The target was the regulatory protein ArsR from the Bacillus cereus group: MKNLEKYRGFADKLEDFADKLKIMAHPDRLRILNLLMEGDSKNGKQIYKELNMAQSTLSQHLTKLRMHQLIYGRRKGVEIYYDINDSLVCKVIGILSEDSSKKKAV

The starting nanobody, numbered straight along its chain, was: QVQLQESGGGLVQPGGSLRLSCAASGFTSSTLKMSWVRQAPGEGREWVSSIYLGSDYIFYAKSVKGRFTIARDNVKNTLYLLMDSLKSDDTAVYYCAKLDVPGGIPSESWGQGTQVTVSS

Backbone model:
């Protein structure tokens, strides 16, 4: 039982990690996250136009991503602008975007 | 105590080069990304480049890709923007921005900005 306290902390982190991966495990949600990572924050109109995604479908995905704190929304006037809110997202999407991110920082 | 401090701006001729620096105090494990954003007179802010600290992935706006390079020094907690082939359209105040997500709560920090002027 050496390091049980350390193991317990790691097990809790793995559970949170797994929950976030479950939320990301959808092609449309991965497309949204990739779009947000490769630029500035975007409002819903910009996202659905760039991804050619129906507004109702986008709204459902944004709600799920926001409820799990993978993205956040910030009001700018009448629009809500979305951006990444989680470091795991950055790591996962970065790996998936390696061909567009081959100019990795040195 | 200033959290972000930009420097390195100035007056340069078209085709010239500058290196901007952003000294960050209080880097934390919750820092998600750092960015350069610019604002020309009478215009809104325009995103220039971001670096994601957890992955070191880098992205550029189309208007600067191939001419600007973002970099960071983890020992000095300093973000850089190396600007080459400068054009008059690059004239702006350049801001350094930091996004922290402590406990999943986003917190944005901005510097005071540094003026870059490209003119003959």
């Amino acid at each position: 039982m050496k390091n049980l306290e350390k193991y317990r902390g790691f097990a809790d982190k793995l559970e949170d990690f797994a929950d976030k991966l479950k939320i990301m495990a959808h092609p449309d949600r991965l497309r949204i996250l990739n779009l947000l990572m490769e630029g500035d924050s975007k409002n819903g109109k910009q996202i659905y136009k760039e991804l050619n995604m129906a507004q109702s479908t986008l709204s459902q995905h944004l709600t799920k991503l926001r409820m799990h704190q993978l993205i956040y929304g910030r009001r700018k006037g009448v629009e809500i602008y979305y951006d990444i809110n989680d470091s795991l997202v950055c790591k996962v999407i970065g790996i998936l975007s390696e061909d567009s991110s081959k100019k990795k920082a040195v | 105590q200033v959290q972000l401090q930009e420097s390195g701006g100035g007056l340069v001729q078209p085709g010239g080069s500058l290196r901007l620096s952003c000294a960050a105090s209080g880097f934390t494990s919750s820092t998600l990304k750092m960015s350069w954003v610019r604002q020309a007179p009478g215009e809104g802010r325009e995103w220039v480049s971001s670096i994601y600290l957890g992955s070191d992935y880098i992205f550029y706006a189309k208007s600067v890709k191939g001419r600007f390079t973002i970099a960071r020094d983890n020992v000095k907690n300093t973000l850089y923007l190396l600007m080459d082939s400068l054009k008059s359209d690059d004239t702006a105040v350049y801001y350094c921005a930091k996004l922290d997500v402590p406990g999943g709560i986003p917190s944005e920090s901005w510097g005071q900005g540094t003026q870059v002027t490209v003119s003959s």

All structures and binding effects described here were computed, not measured.

## Candidate 1

We begin in the binder's CDR3 with L99->R, where leucine had rested against target Y72. With this mutation, the binder was predicted to bind about equally well. The arginine reached target D83 but also came near the like-charged target R74, and binder E108 lost its bonds to target Y72 and R74. Gains and losses may have cancelled, and the starting design stayed.

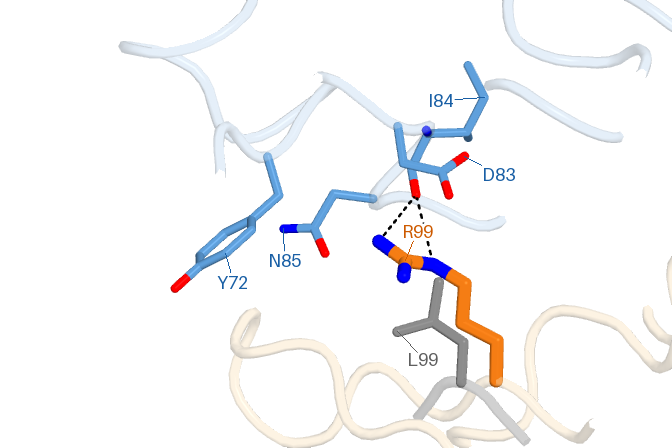
L99->R beside target Y72, D83, I84 and N85, with the old side chain gray, the new one orange and target residues blue. In every panel, a dashed line is a polar contact in that particular model; the text counts only contacts that most of the models share.

## Candidate 2

In CDR1, L32->V shortened a leucine nestled among target I84, N85, S87 and C90. Once it was made, the binder was expected to grip far more loosely than the starting design. No reliable pose emerged, but valine was perhaps too short to fill that spot.

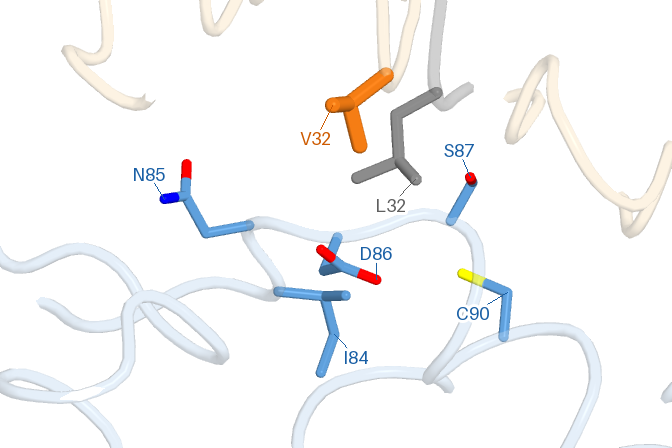
L32->V near target I84, N85, S87 and C90.

## Candidate 3

Next came G54->W/Y57->E/F59->I/L99->I. In CDR2, G54 had grazed target K91, Y57 had lain against target G94 and E98, and F59 had covered target M37 and E38. Binder L99 had met target Y72.

Predicted association was strongly disfavored relative to the starting design, and the binder could not be placed with confidence. Losing two aromatic rings may have hurt, though we cannot single out any mutation.

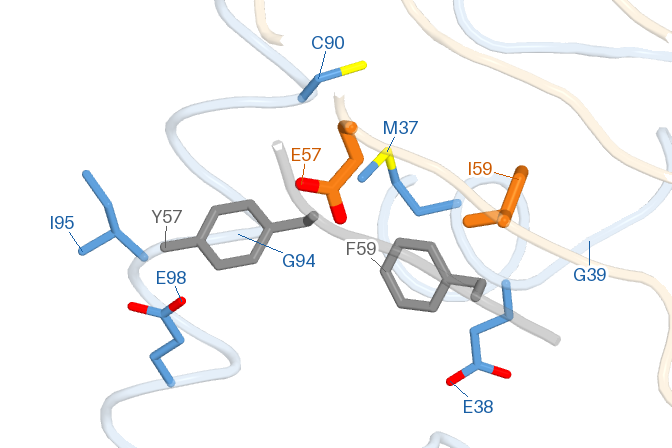
Y57->E/F59->I with target M37, E38, G94 and E98.

## Candidate 4

S55->D put an acid in CDR2, where serine had only brushed target C90 and K91. Given this mutation, the binder was predicted to bind better. The aspartate formed a salt bridge with target K91, which plausibly outweighed a new approach between two positive charges, binder R45 and target R74. This became the best design so far, and D55 was carried forward.

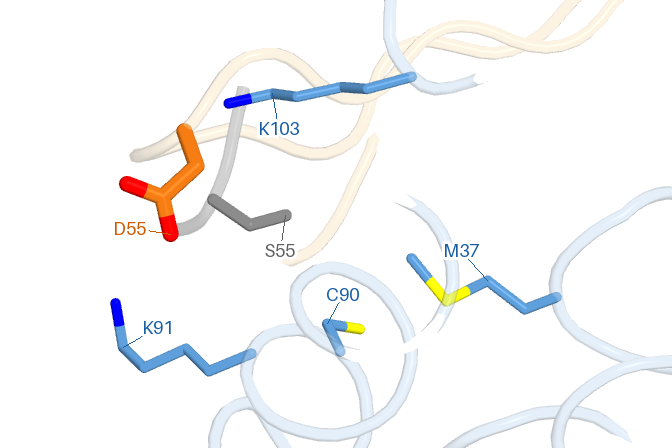
S55->D with target M37, C90, K91 and K103.

## Candidate 5

Now consider Y52->R, also in CDR2. The tyrosine had done two jobs, hydrogen bonding to the backbone of target M37 and pressing against target M37 and C90. The mutation was a large predicted loss for binding and left no dependable pose. A flexible, charged chain was probably a poor substitute for a ring against these sulfur-containing residues.

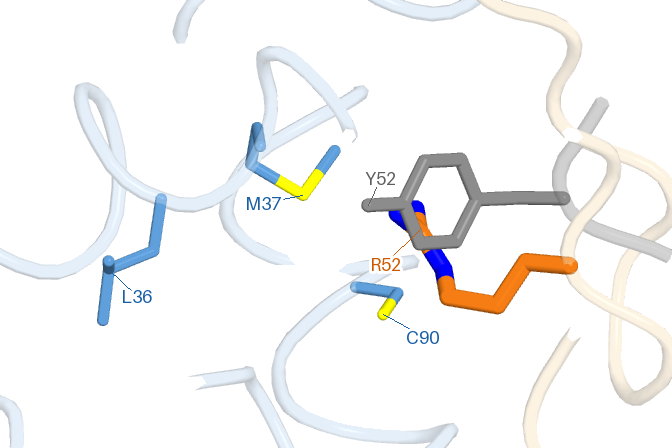
Y52->R beside target L36, M37 and C90.

## Candidate 6

Y52->E/Y57->G/G104->E/P106->M spanned two loops. In CDR2, Y52 had held target M37 and C90, while Y57 by now touched target M37, G94 and K103 and hydrogen bonded to target E98. In CDR3, the G104 backbone had bonded to target N85, and P106 had leaned on target Y72.

With these mutations, the binder was computed to bind far worse. Its placement was uncertain, and stripping away two tyrosines was only one possible cause.

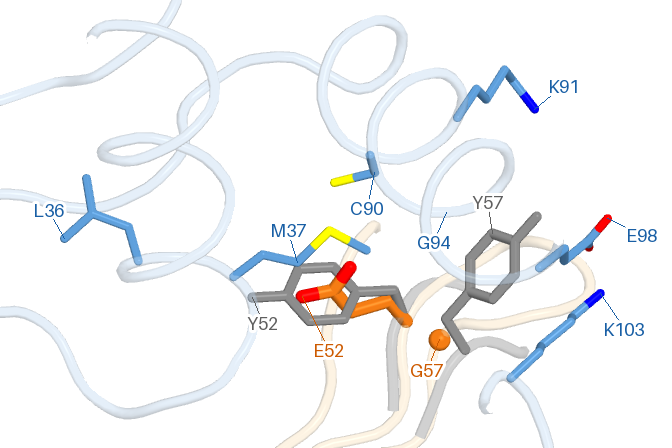
Y52->E/Y57->G laid onto the earlier pose, with target M37, C90, G94 and E98.

## Candidate 7

In Y52->R/D55->S/F59->Y/G104->D, the outgoing binder residues each had partners: Y52 had target M37 and C90, D55 target K91, F59 target M37 and E38, and G104 target N85. Once they were replaced, the modelled grip was far looser than that of the best design so far.

The pose shifted, and binder R52 bonded to the target backbone at L36 and M37 and formed a salt bridge with target D83. Notice the price, though: the bridge to target K91 vanished, and binder L32 left target I84 and C90. The new polar contacts apparently could not repay such losses.

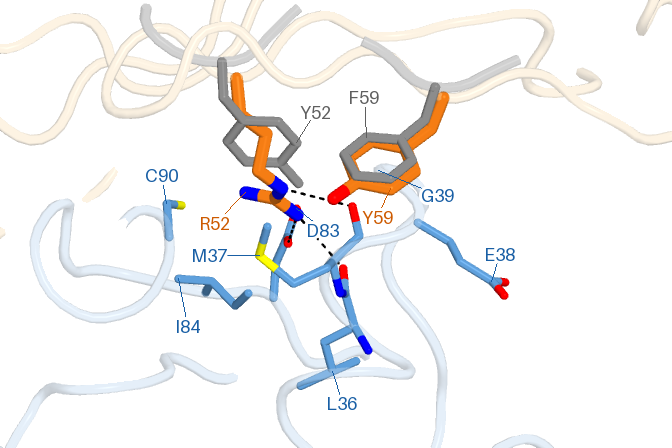
Y52->R/F59->Y with target L36, M37, E38 and D83.

## Candidate 8

L32->K placed a charge where the CDR1 leucine had touched target I84, S87 and C90. For this binder, computed association was heavily disfavored relative to the best design so far. There was no trustworthy pose, but burying lysine in a largely nonpolar patch would likely be costly.

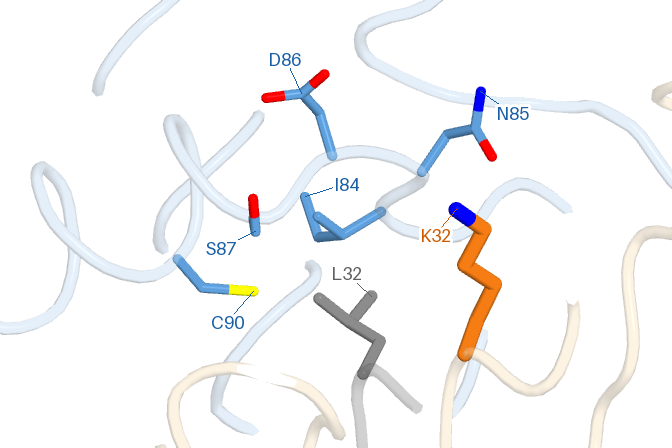
L32->K near target I84, S87 and C90.

## Candidate 9

Y57->T/F59->S/G104->D/I105->Y replaced the CDR2 rings lying over target M37, E38, G94, E98 and K103, along with two CDR3 residues at target N85, where glycine had made a backbone bond and isoleucine only a glancing touch. Given these mutations, the binder was expected to bind far worse. It found no convincing pose. Lost aromatic surface may have contributed, although the CDR3 changes could also have mattered.

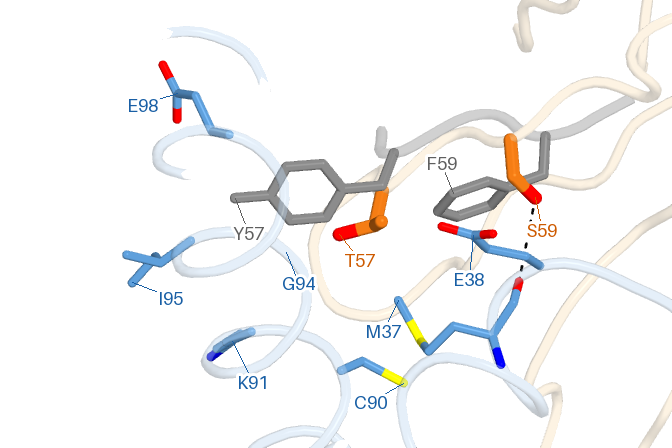
Y57->T/F59->S with target M37, E38, G94 and E98.

## Candidate 10

F59->H exchanged one ring for another where CDR2 covered target M37 and E38. This was a large loss for predicted binding, with no reliable structure to inspect. Histidine is smaller and more polar than phenylalanine, and presumably suited the methionine less well.

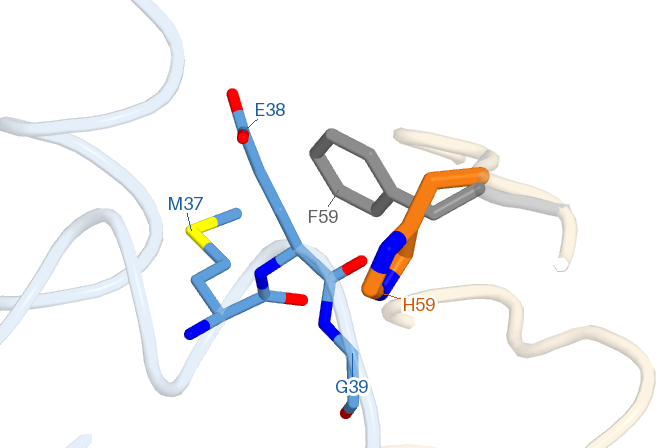
F59->H laid onto the earlier pose, with target M37, E38 and G39.

## Candidate 11

F59->Y added a hydroxyl to that same ring over target M37 and E38. With this mutation, the binder was predicted to bind about as well as before. Tyrosine kept both contacts, although binder Y57 slipped off target M37. Preserving the six-membered aromatic ring seemed to be enough, and the best design so far stayed unchanged.

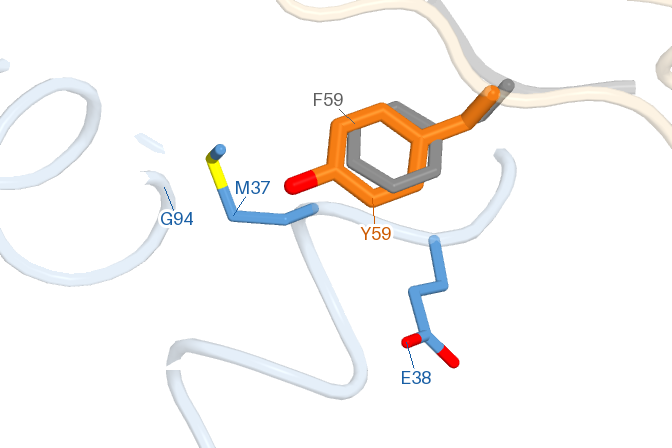
F59->Y beside target M37, E38 and G94.

## Candidate 12

Back in CDR1, L32->H put a ring in place of the leucine against target I84, S87 and C90. Once it was made, the predicted grip was far weaker than that of the best design so far, and the pose was unresolved. Taken with valine and lysine, this suggested that both leucine's shape and its greasiness mattered.

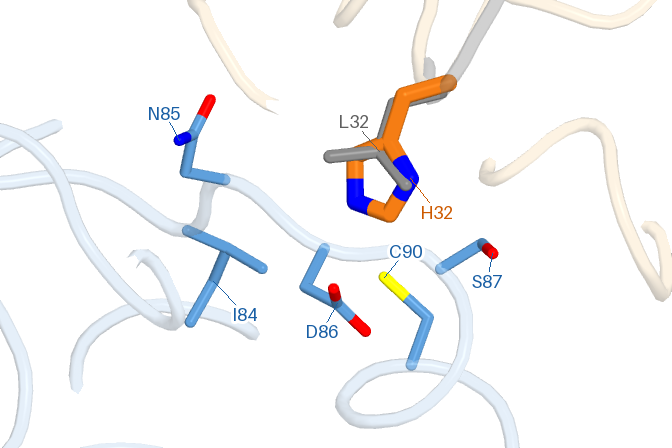
L32->H laid onto the earlier pose, with target I84, S87 and C90.

## Candidate 13

F59->K swapped the CDR2 ring on target M37 and E38 for a positive charge. Modelled association was strongly disfavored relative to the best design so far. You might imagine lysine pairing with the glutamate, but no credible pose appeared. Aromatic cover for the methionine probably counted for more.

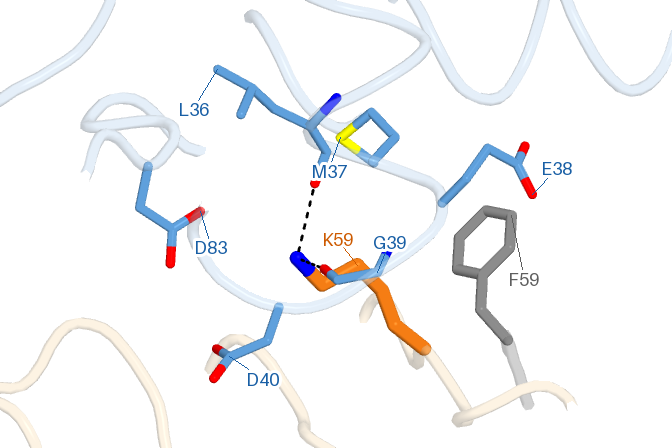
F59->K with target M37, E38, D40 and D83.

## Candidate 14

Y52->R/Y57->R/G104->V/I105->P replaced two CDR2 tyrosines, hydrogen bonded to target M37 and E98 respectively, and the CDR3 pair beside target N85. Given this set, the binder was predicted to bind far worse.

In a shifted pose, binder R52 still held target M37 and binder P105 met target Y72. But binder R57 had no steady partner, and V104 lacked the glycine's bond to target N85. New backbone bonds elsewhere apparently did not compensate.

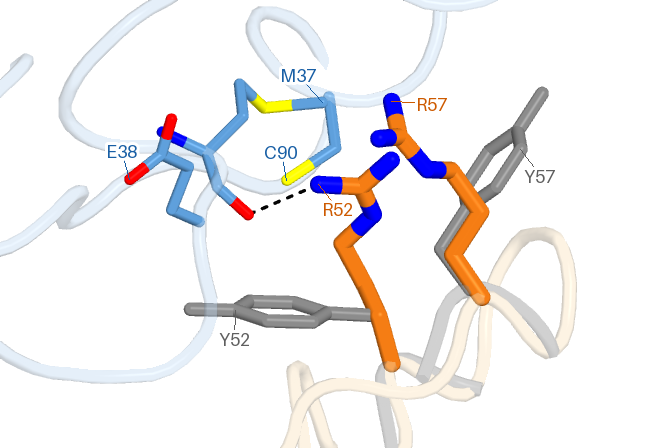
Y52->R/Y57->R with target M37, E38 and C90, the old binder laid onto the new pose.

## Candidate 15

D56->S removed a CDR2 charge that had made no lasting contact with the target. The mutation was a predicted gain for binding.

The serine merely skimmed target S100, S101 and K102, so its own contacts hardly explained the result. The pose moved, however: binder L53 settled onto target S87 and C90, and binder L32 reached target N85, while binder D55 gave up its bridge to target K91. The benefit may have come indirectly, through this repacking. The best design so far now carried D55 and S56.

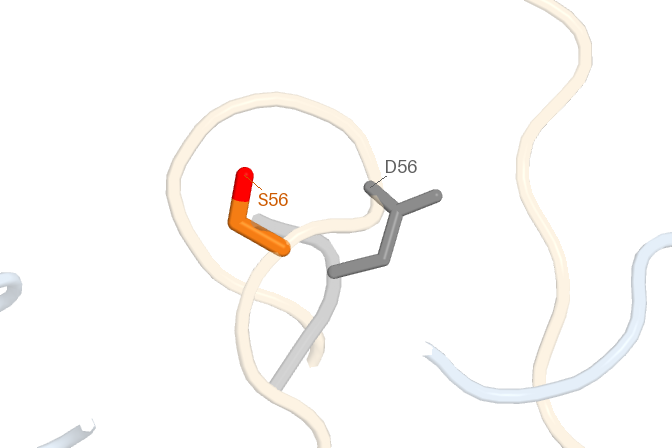
D56->S, with no target residue near enough to be drawn.

## Candidate 16

Then came K33->R/L99->R/P102->S/G103->D. In CDR1, K33 had formed a salt bridge with target D83. In CDR3, L99 had touched target Y72, while P102 and G103 had no steady partners. With these mutations, the binder was computed to bind better.

Both arginines formed salt bridges with target D83, and binder R99 also hydrogen bonded to target N85 and the backbone of target I84. Binder S102 and D103 stayed unengaged, and binder E108 lost its bonds to target Y72 and R74. The R99 network was a tempting explanation, but L99->R alone had been neutral in the starting design, so its companions or the altered pose may have mattered. All four mutations were carried forward.

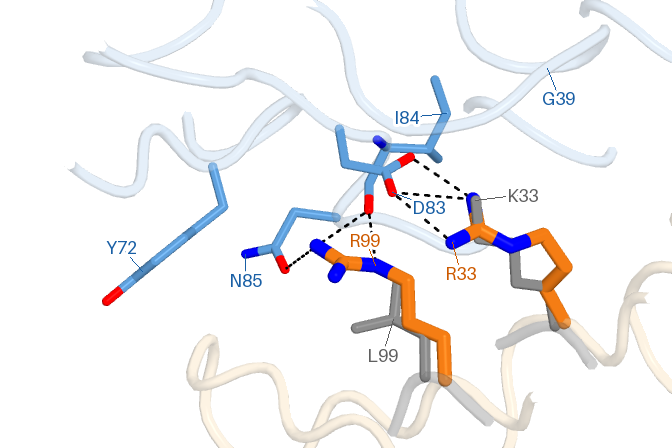
K33->R/L99->R with target Y72, D83, I84 and N85.

## Candidate 17

L32->H/Y52->F/D55->G/S56->M altered CDR1 and CDR2. Binder L32 had sat on target I84, S87 and C90, and Y52 on target M37 and C90. Binder D55 by now paired with target K103, and S56 grazed target S100.

Once these were changed, the binder was expected to hold far more loosely than the best design so far. No firm pose emerged. Since L32->H had already been damaging alone, we cannot tell what losing the tyrosine's hydroxyl cost.

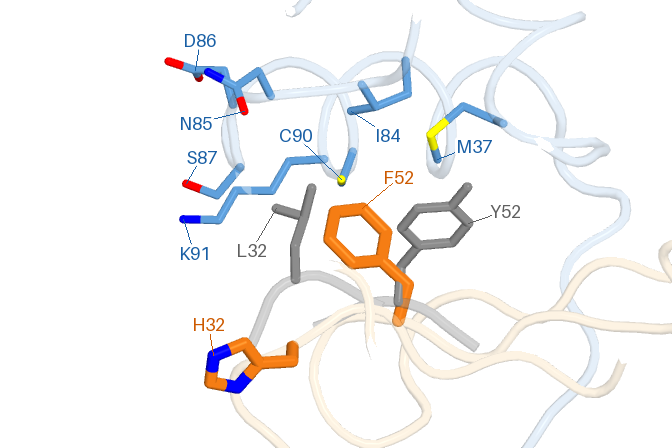
L32->H/Y52->F laid onto the earlier pose, with target M37, I84, S87 and C90.

## Candidate 18

Y57->N/V101->D/G104->R/P106->R replaced the CDR2 tyrosine now lying on target C90, K91 and G94. In CDR3, V101 and G104 had engaged target N85, and P106 target Y72. Predicted association was sharply disfavored relative to the best design so far, with no clear placement. Losing a ring while crowding three charges into CDR3 may have disrupted both patches.

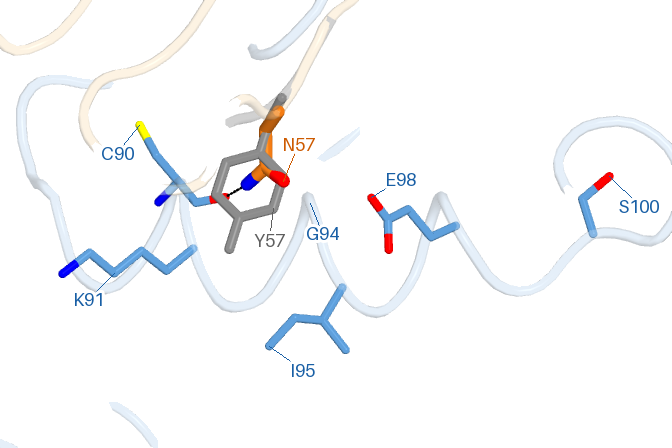
Y57->N near target C90, K91 and G94.

## Candidate 19

L32->R/L53->Q/F59->Q/R99->V touched all three loops. Binder L32 had contacted target I84, S87 and C90; L53, target S87, C90 and K91; and F59, target M37, E38 and S97. Binder R99 had bonded to target D83, I84 and N85.

Given these mutations, the binder was predicted to bind far worse, and its pose was uncertain. Three nonpolar side chains turned polar while the arginine's bonding group disappeared, so several causes were plausible.

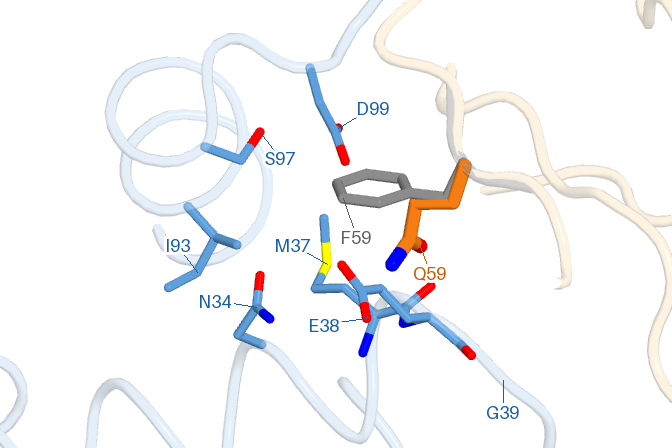
F59->Q laid onto the earlier pose, with target M37, E38 and S97.

## The design and its lessons

The best design overall was candidate 16, carrying K33->R/S55->D/D56->S/L99->R/P102->S/G103->D. It was predicted to bind far better than the start, with a confidently modelled interface.

Its sequence was: QVQLQESGGGLVQPGGSLRLSCAASGFTSSTLRMSWVRQAPGEGREWVSSIYLGDSYIFYAKSVKGRFTIARDNVKNTLYLLMDSLKSDDTAVYYCAKRDVSDGIPSESWGQGTQVTVSS

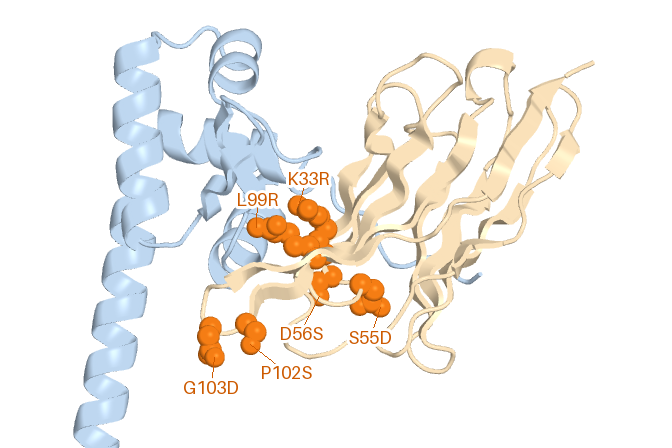
The whole final complex, with the target pale blue, the binder pale orange and side chains that differ from the start as orange spheres.

So what did this target want? The predictions favored a nonpolar core over target M37, I84 and C90. On the binder, that meant leucine at 32, tyrosine at 52 with its bond to the target backbone, and phenylalanine or tyrosine at 59. Binder L53 and Y57 extended this surface, while V101, G104 and P106 met target N85 and Y72, though none of those five was tested alone.

Around that core, the predictions favored complementary charges: an acid at binder 55 near target K91 or K103 and, as part of a group of mutations, arginines at binder 33 and 99 facing target D83. At binder 56, they preferred serine to aspartate. What they argued against was shortening L32, putting histidine or lysine at binder 32 or 59, and trading Y52 for arginine, even where that offered a new salt bridge.